Engineer: The target is the plasmid replication, integration and excision activator from Rhodococcus erythropolis. The site is mostly beta strand, with valines and isoleucines set among charged and polar side chains. How does a nanobody cover the greasy parts while satisfying the polar groups beside them?

The target sequence is: MALKAAGNVIPDSSAYEYRAVQVEPKMVRKDPEDPNSEQFQKQKDGTPVWSIDCIRVDRASGNKAIVTVTVPDVMEPDVAGPVEFSEMIAGFWVSRSGSGMWFSASAVASL

The starting nanobody is: EVQLVESGGGVVQPGGSLRLSCVASRIIVSRYLMAWYRQTPGNQRDWLATINKRGEKFYADSVKGRFTVSRDNAKNTVYLQMNSLRPEDTALYYCRDNTYDYWGQGTLVTVSS

Co-folded model of the target and the binder:
Amino acid sequence: MALKAAGNVIPDSSAYEYRAVQVEPKMVRKDPEDPNSEQFQKQKDGTPVWSIDCIRVDRASGNKAIVTVTVPDVMEPDVAGPVEFSEMIAGFWVSRSGSGMWFSASAVASL
Amino acid sequence: EVQLVESGGGVVQPGGSLRLSCVASRIIVSRYLMAWYRQTPGNQRDWLATINKRGEKFYADSVKGRFTVSRDNAKNTVYLQMNSLRPEDTALYYCRDNTYDYWGQGTLVTVSS
């Protein structure tokens, strides 16, 4: 069971660098309870949503992590390597198998 | 349902090598960003290595030069070759499909003399 956070947080954009390593459609299932059900690209107000997979580098420590930031865009974003996200928002999810954060942004651009 | 099954863990002496395998079903590993993580008790899972759909490979600093991620598309399998193992590499190792957030059950690696 996943919990939906009531409020979102705005991550400190000055704390991290993001390097895009893969862009793909954000896929959702027609039936979330059936892993074999047909998948569709997520829409936000009629705009396709894309997943931008990134290596996130903590500027202070140099520590690296993989994070995925979703972005609505009429076309697949053509980005690789250093990127900047606009208006990034984060939230939390919790399930029986764990917990974590999700990230979204209004736009992505190559640096 | 998507399944990721890790294997190849075991007990090895320091300086030794192990090759971990992650066999996937119901996803095609070459279409997604696939990753290896490890976890020690009481800690979060640490990212180790990633291979993207173009075959580009990325590593955490702690394992760079010692670990190699690869895949065999015909077998729908992702590998982690671990060389020069140290006692601090002792952990439960997980394969992950980063796109849909699927995890395997883990395979235990113990490095001890």

Analyst: That depends on the size and chemistry of each side chain. Every structure and every effect on binding here comes from computation, not experiment. Numbering runs sequentially along each chain, without an antibody scheme. Each design is built on the running best and compared with it.

Engineer: Evaluate the effect of L33Y+N52R on affinity.

Analyst: Predicted affinity falls sharply. In the starting binder, Leu33 of CDR1 rests against the target's Gln22 and Asp53. Asn52 of CDR2 also touches that glutamine and hydrogen-bonds to the backbone of target Val21. The variant has no reliable modelled placement. Both replacements are larger, so crowding is plausible, but neither can be singled out.

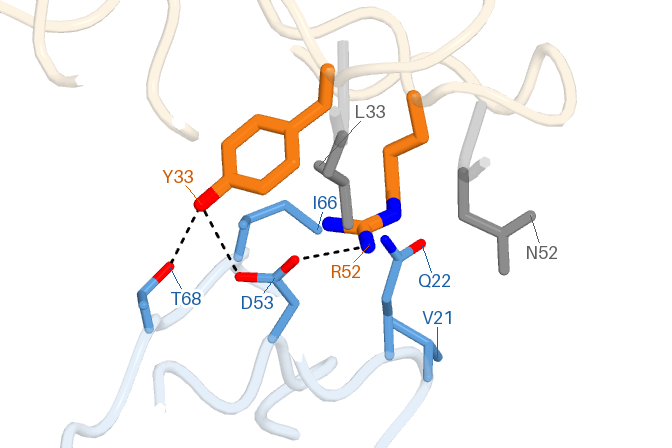
L33Y+N52R near target Val21, Gln22 and Asp53, with old side chains gray, new ones orange and target residues blue. The close-ups each come from a single predicted structure, whose polar contacts are dashed; only those that persist from model to model count as bonds in the text.

Engineer: Is N52Q+Y100D likely to hurt the interaction?

Analyst: Yes, badly, by prediction, and no convincing complex emerges. Glutamine keeps the binder's amide at 52 but extends it by a carbon, which may spoil the backbone hydrogen bond. In CDR3, aspartate puts a charge where Tyr100 lies against target Met27. Either could be responsible.

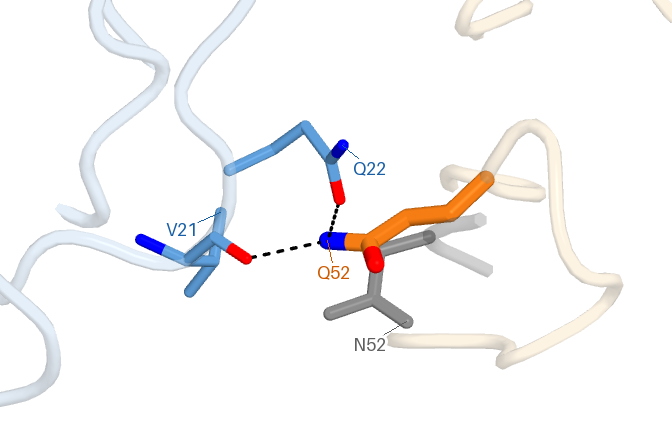
N52Q beside target Val21 and Gln22.

Engineer: Is F58P a gain or a loss?

Analyst: Seemingly a large loss, with no dependable binding geometry predicted. The binder's Phe58, in CDR2, covers target Val21 and Ile55. Proline probably cannot span that hydrophobic patch, and it may also distort the binder's strand.

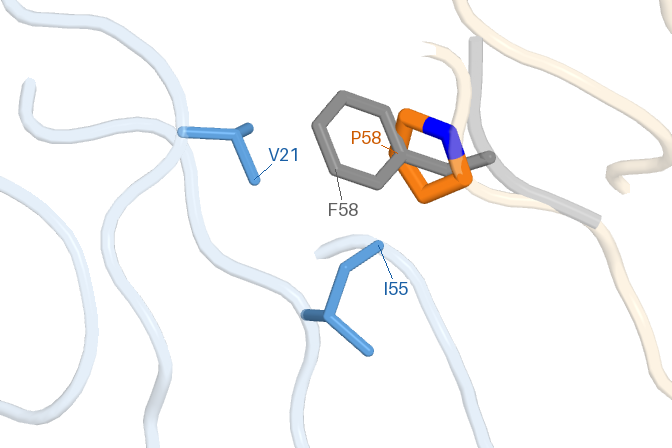
F58P beside target Val21 and Ile55.

Engineer: Would L33Q+T50I help or hurt?

Analyst: It is predicted to hurt greatly. The binder trades Leu33's nonpolar contact for a polar amide, while Thr50 of CDR2, which only grazes target Ile66, becomes bulkier. Isoleucine against isoleucine sounds favorable, but the model cannot place this variant reliably, and the two effects are inseparable.

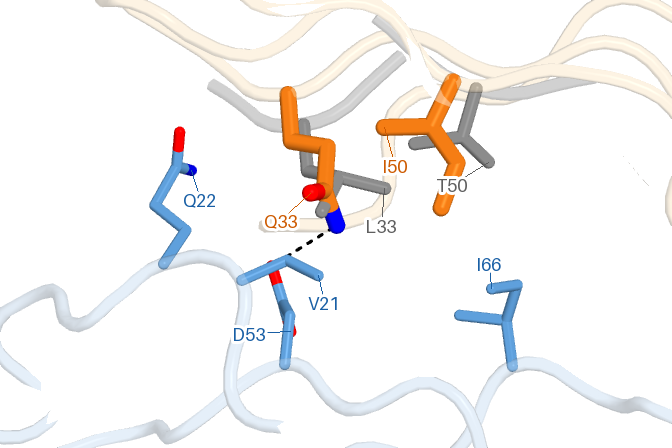
L33Q+T50I near target Val21, Gln22, Asp53 and Ile66.

Engineer: What does F58L+Y102F do to affinity?

Analyst: Computed affinity drops steeply, and the docking becomes uncertain. Leucine keeps binder position 58 hydrophobic but lacks the ring's broad face. In CDR3, phenylalanine removes the hydroxyl of Tyr102, which hydrogen-bonds to target Arg29. Both look conservative, yet together they are poorly tolerated.

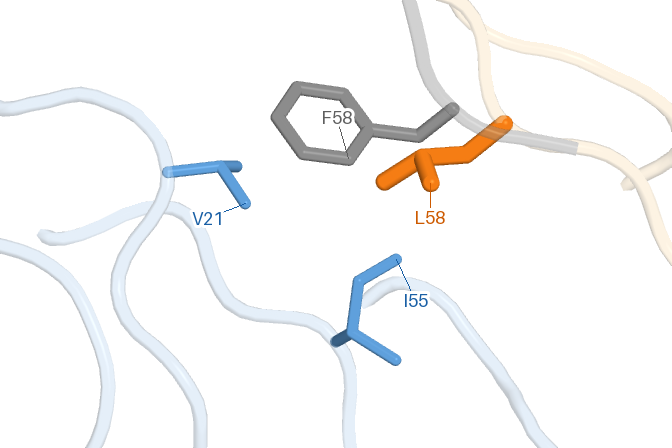
F58L beside target Val21 and Ile55.

Engineer: Is Y100F likely to do harm?

Analyst: No, the predicted interaction stays about the same. The binder's ring still meets target Met27 and now reaches Gln39. Elsewhere, binder Trp47 picks up target Ala65, and binder Asn98 hydrogen-bonds to target Asp53, without net benefit. The hydroxyl seems dispensable, and the starting design remains the running best.

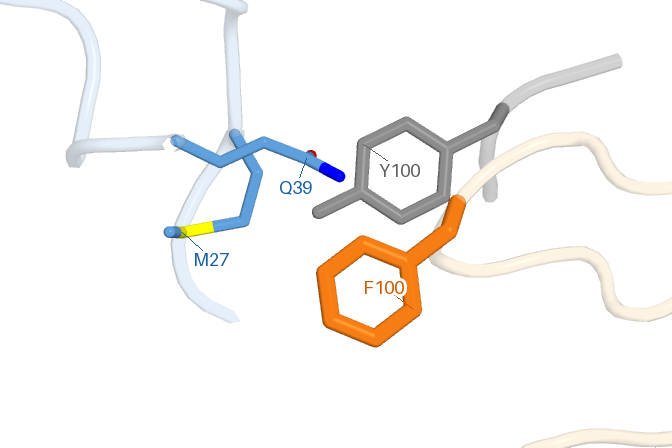
Y100F beside target Met27 and Gln39.

Engineer: Is N52L a gain or a loss?

Analyst: A large predicted loss, leaving no trustworthy arrangement. Leucine is close to asparagine in size but cannot hydrogen-bond to the backbone of target Val21. Since this mutation stands alone, it suggests that the binder needs the polar group here.

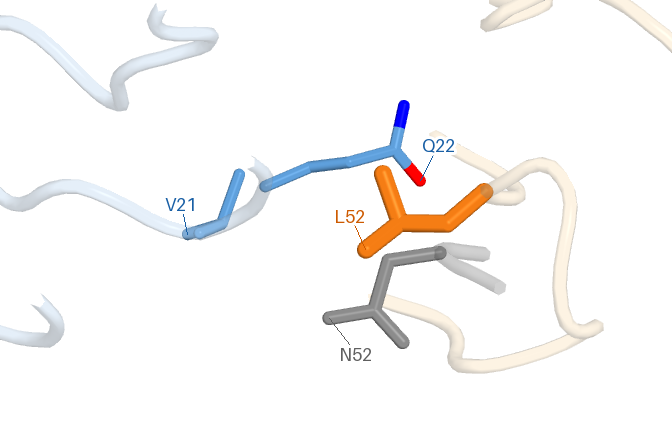
N52L beside target Val21 and Gln22.

Engineer: Would L33Q+T50L+Y59Q help or hurt?

Analyst: Hurt, severely, in the prediction. Binder position 33 again turns polar, position 50 grows beside target Ile66, and CDR2's Tyr59, which just brushes target Lys64, loses its ring. No credible complex remains to show which matters most.

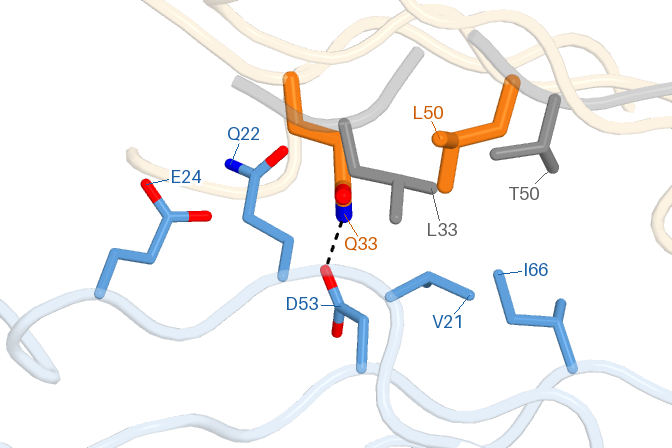
L33Q+T50L near target Gln22, Asp53 and Ile66.

Engineer: Evaluate L33N+F58V.

Analyst: Modelled affinity decreases greatly, with no settled placement. Asparagine replaces the binder's nonpolar contact with target Gln22 and Asp53, and valine is probably too short to cover target Val21 and Ile55. Either change could weaken the fit.

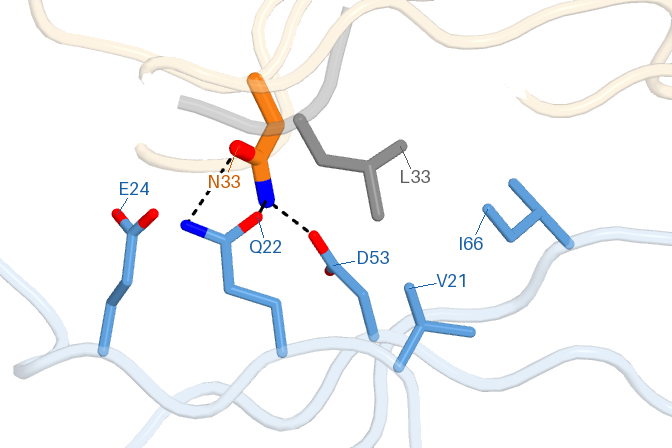
L33N near target Gln22 and Asp53.

Engineer: Is Y100H likely to hurt?

Analyst: No, it is predicted to help. The binder's tyrosine lies against target Met27, whereas histidine holds no consistent target contact, so the contacts do not explain the gain. Y100H is carried forward in the running best.

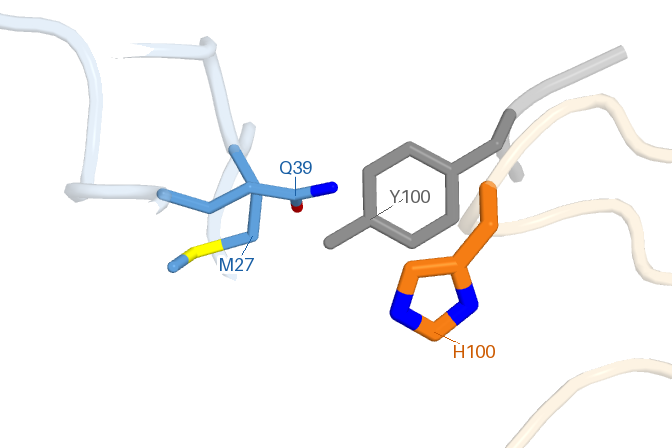
Y100H near target Met27 and Gln39.

Engineer: Is Y32I+Y59F+T99G a gain or a loss?

Analyst: A loss, as modelled. Binder positions 32, in CDR1, and 59 make only glancing contacts before and after. The clearest change is in CDR3, where Thr99 touches and hydrogen-bonds to target Glu24, while glycine merely skims target Lys26. That lost bond, or a floppier loop, could contribute, though neither is isolated.

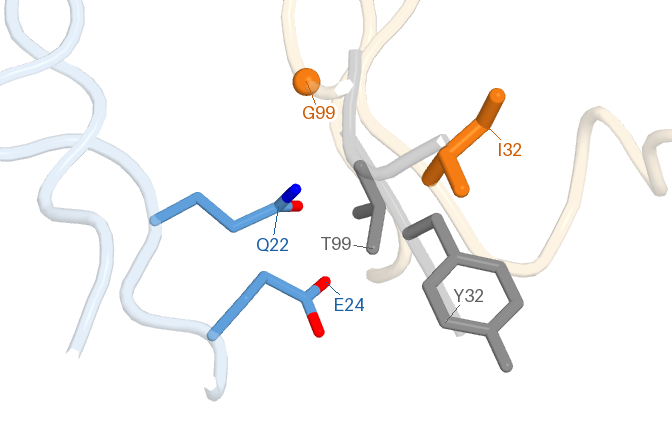
T99G and Y32I near target Gln22 and Glu24.

Engineer: Would I28T+R31D+D101A help or hurt?

Analyst: Help, by a large predicted margin, and all three join the running best. In CDR1, binder position 28 has no lasting contact either way, and 31 loses a faint one with target Gln22. In CDR3, Asp101 has no stable partner, but alanine settles against target Trp93.

The binder also shifts. Its framework Tyr37 meets target Ala65 and hydrogen-bonds to the Ile66 backbone, and its Arg45 backbone bonds to target Asn63. It gives up Phe58's contact with target Ile55, Asp61's salt bridge to target Lys64, and Thr99's bond to target Glu24. The new seating apparently outweighs those losses, though this design alone cannot say which mutation drives it.

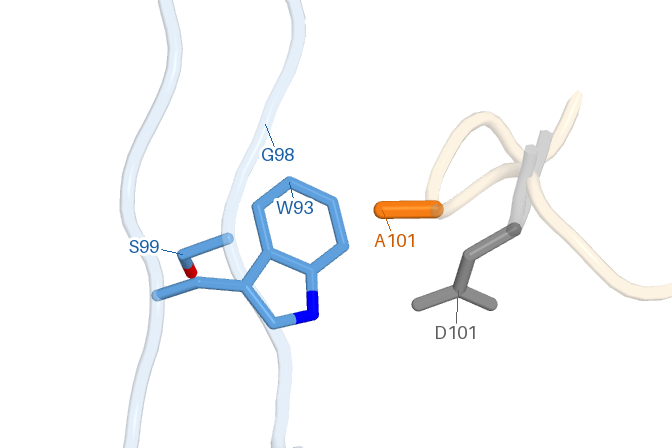
D101A near target Trp93, Gly98 and Ser99, with the old binder laid onto the new pose.

Engineer: What is the effect of T50F on affinity?

Analyst: Predicted affinity falls a long way. Where the binder's threonine hardly reaches target Ile66, phenylalanine contacts Val21, Ile55 and Ile66. However, binder Leu33 loses target Gln22, and binder Asp46 loses its hydrogen bonds to target Asn63 and the Lys64 backbone. The ring may act as a wedge, gaining local contact while prying its neighbors away.

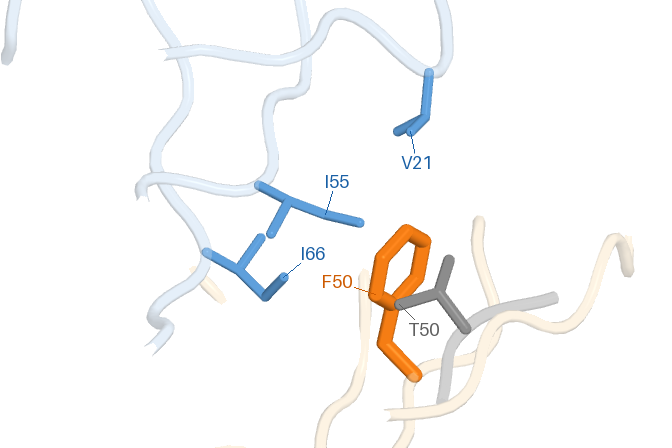
T50F beside target Val21, Ile55 and Ile66.

Engineer: Is L33N+N52H+N98S likely to hurt?

Analyst: Yes, heavily, and the predicted complex becomes unreliable. In the running best, Leu33 touches target Gln22, Asp53 and Ile66, Asn52 bonds to the target's Val21 backbone, and CDR3's Asn98 bonds to target Asp53. The replacements are all polar, but may have the wrong reach or shape. Their individual costs are unknown.

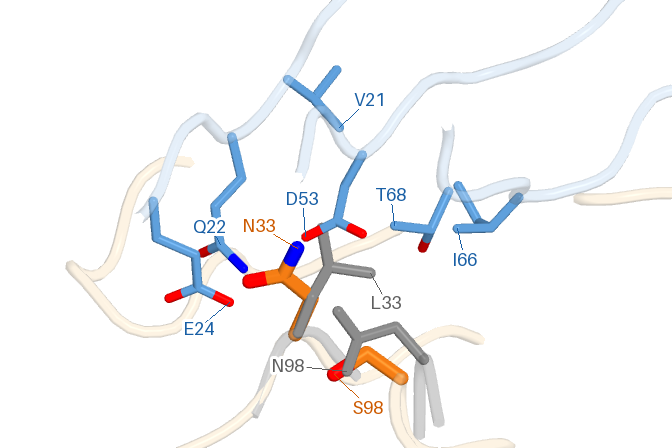
L33N and N98S near target Gln22, Asp53 and Ile66, with the variant laid onto the earlier design's pose.

Engineer: Is L33R+N52F+N98P a gain or a loss?

Analyst: Seemingly a heavy loss, with no secure placement computed. Arginine might in principle pair with target Asp53, but it is much longer than leucine. Phenylalanine and proline remove the binder's hydrogen-bonding amides at 52 and 98, so any benefit from the charge would be hidden.

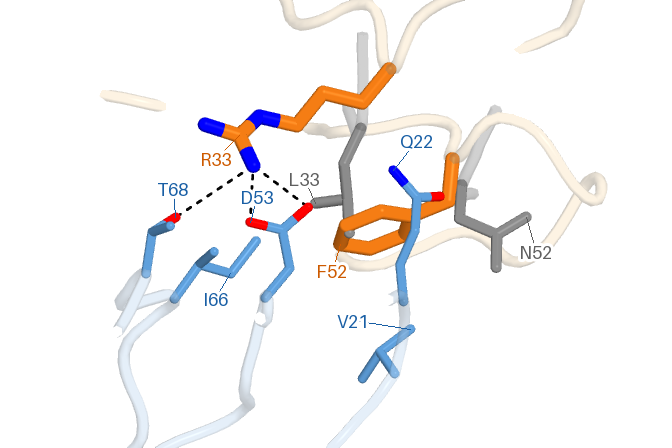
L33R+N52F near target Val21, Gln22 and Asp53.

Engineer: Would A101D help or hurt?

Analyst: Hurt, greatly, by prediction. Restoring the binder's aspartate removes the contact with target Trp93, and the binder moves again. Its Tyr37 and Arg45 lose their target contacts, while its Phe58 regains target Ile55, its Asp61 regains target Lys64, and its Thr50 meets target Ile66. This isolates Ala101 as important to the earlier gain. A carboxylate is probably costly to bury against tryptophan, where a methyl fits readily. Alanine stays.

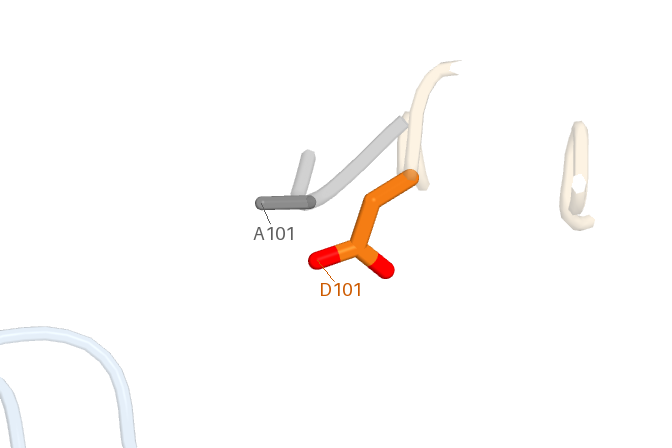
A101D, with the old binder laid onto the new pose and no target residue close enough to draw.

Engineer: Evaluate A35V+F58Y.

Analyst: Predicted affinity increases. In CDR1, the binder's Ala35 scarcely reaches target Ile66, while valine sits against it, although binder Leu33 loses that contact. Binder Tyr58 keeps the ring on target Val21 and adds contact with Arg19. Either could supply the gain, and both enter the running best.

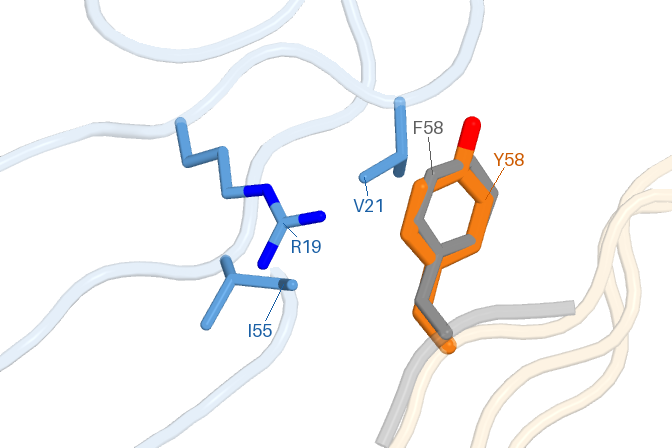
F58Y beside target Arg19, Val21 and Ile55.

Engineer: Is Y58F likely to hurt?

Analyst: No, the modelled interaction is about the same. The binder's phenylalanine keeps target Val21 and loses Arg19, so the hydroxyl seems to add little. That points to Val35 as the likelier source of the previous gain. The running best keeps Tyr58.

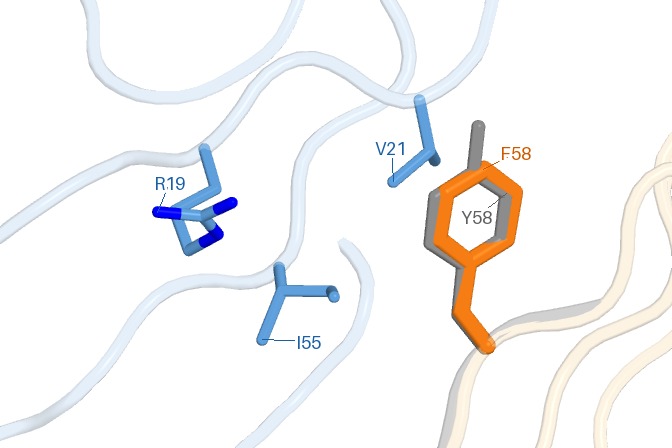
Y58F beside target Arg19, Val21 and Ile55.

Engineer: Which design is best overall?

Analyst: The one carrying I28T+R31D+A35V+F58Y+Y100H+D101A. Its predicted binding is far better than the start's, and its interface is modelled with confidence.

Its sequence is: EVQLVESGGGVVQPGGSLRLSCVASRITVSDYLMVWYRQTPGNQRDWLATINKRGEKYYADSVKGRFTVSRDNAKNTVYLQMNSLRPEDTALYYCRDNTHAYWGQGTLVTVSS

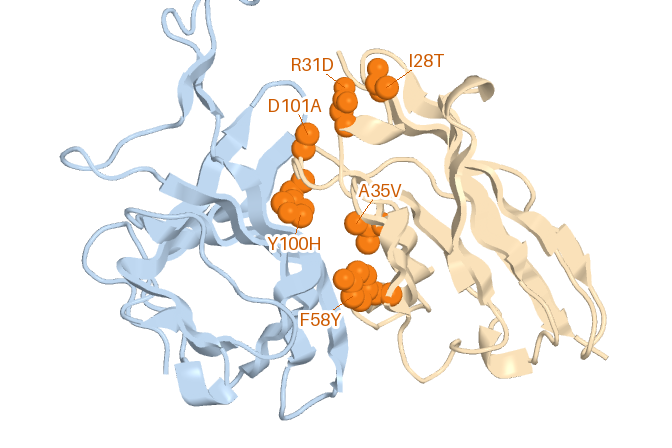
The final complex, with the target pale blue, the binder pale orange and side chains that differ from the start as orange spheres.

Engineer: What does this target want from a binder?

Analyst: The predictions favor close nonpolar contact along its strands, bordered by hydrogen bonds to its backbone. On the binder, that means valine at 35 against target Ile66 and an aromatic ring at 58, phenylalanine or tyrosine, over target Val21. The framework takes part too, with Tyr37, Arg45, Asp46 and Trp47 gripping the target from Asn63 to Ile66, although none is varied here.

They also favor keeping binder Asn52 for the target's Val21 backbone. Binder Leu33 and Asn98, both against target Asp53, seem worth keeping, though they change only alongside other mutations. Histidine is preferred at binder position 100, and in the final model it touches target Ile66 and hydrogen-bonds to Thr68. Position 101 does far better with small, uncharged alanine.

The changes to avoid are aspartate at binder position 101, a bulky ring at 50, proline at 58 and loss of the amide at 52. Extra contacts are not expected to help when they displace the ones around them.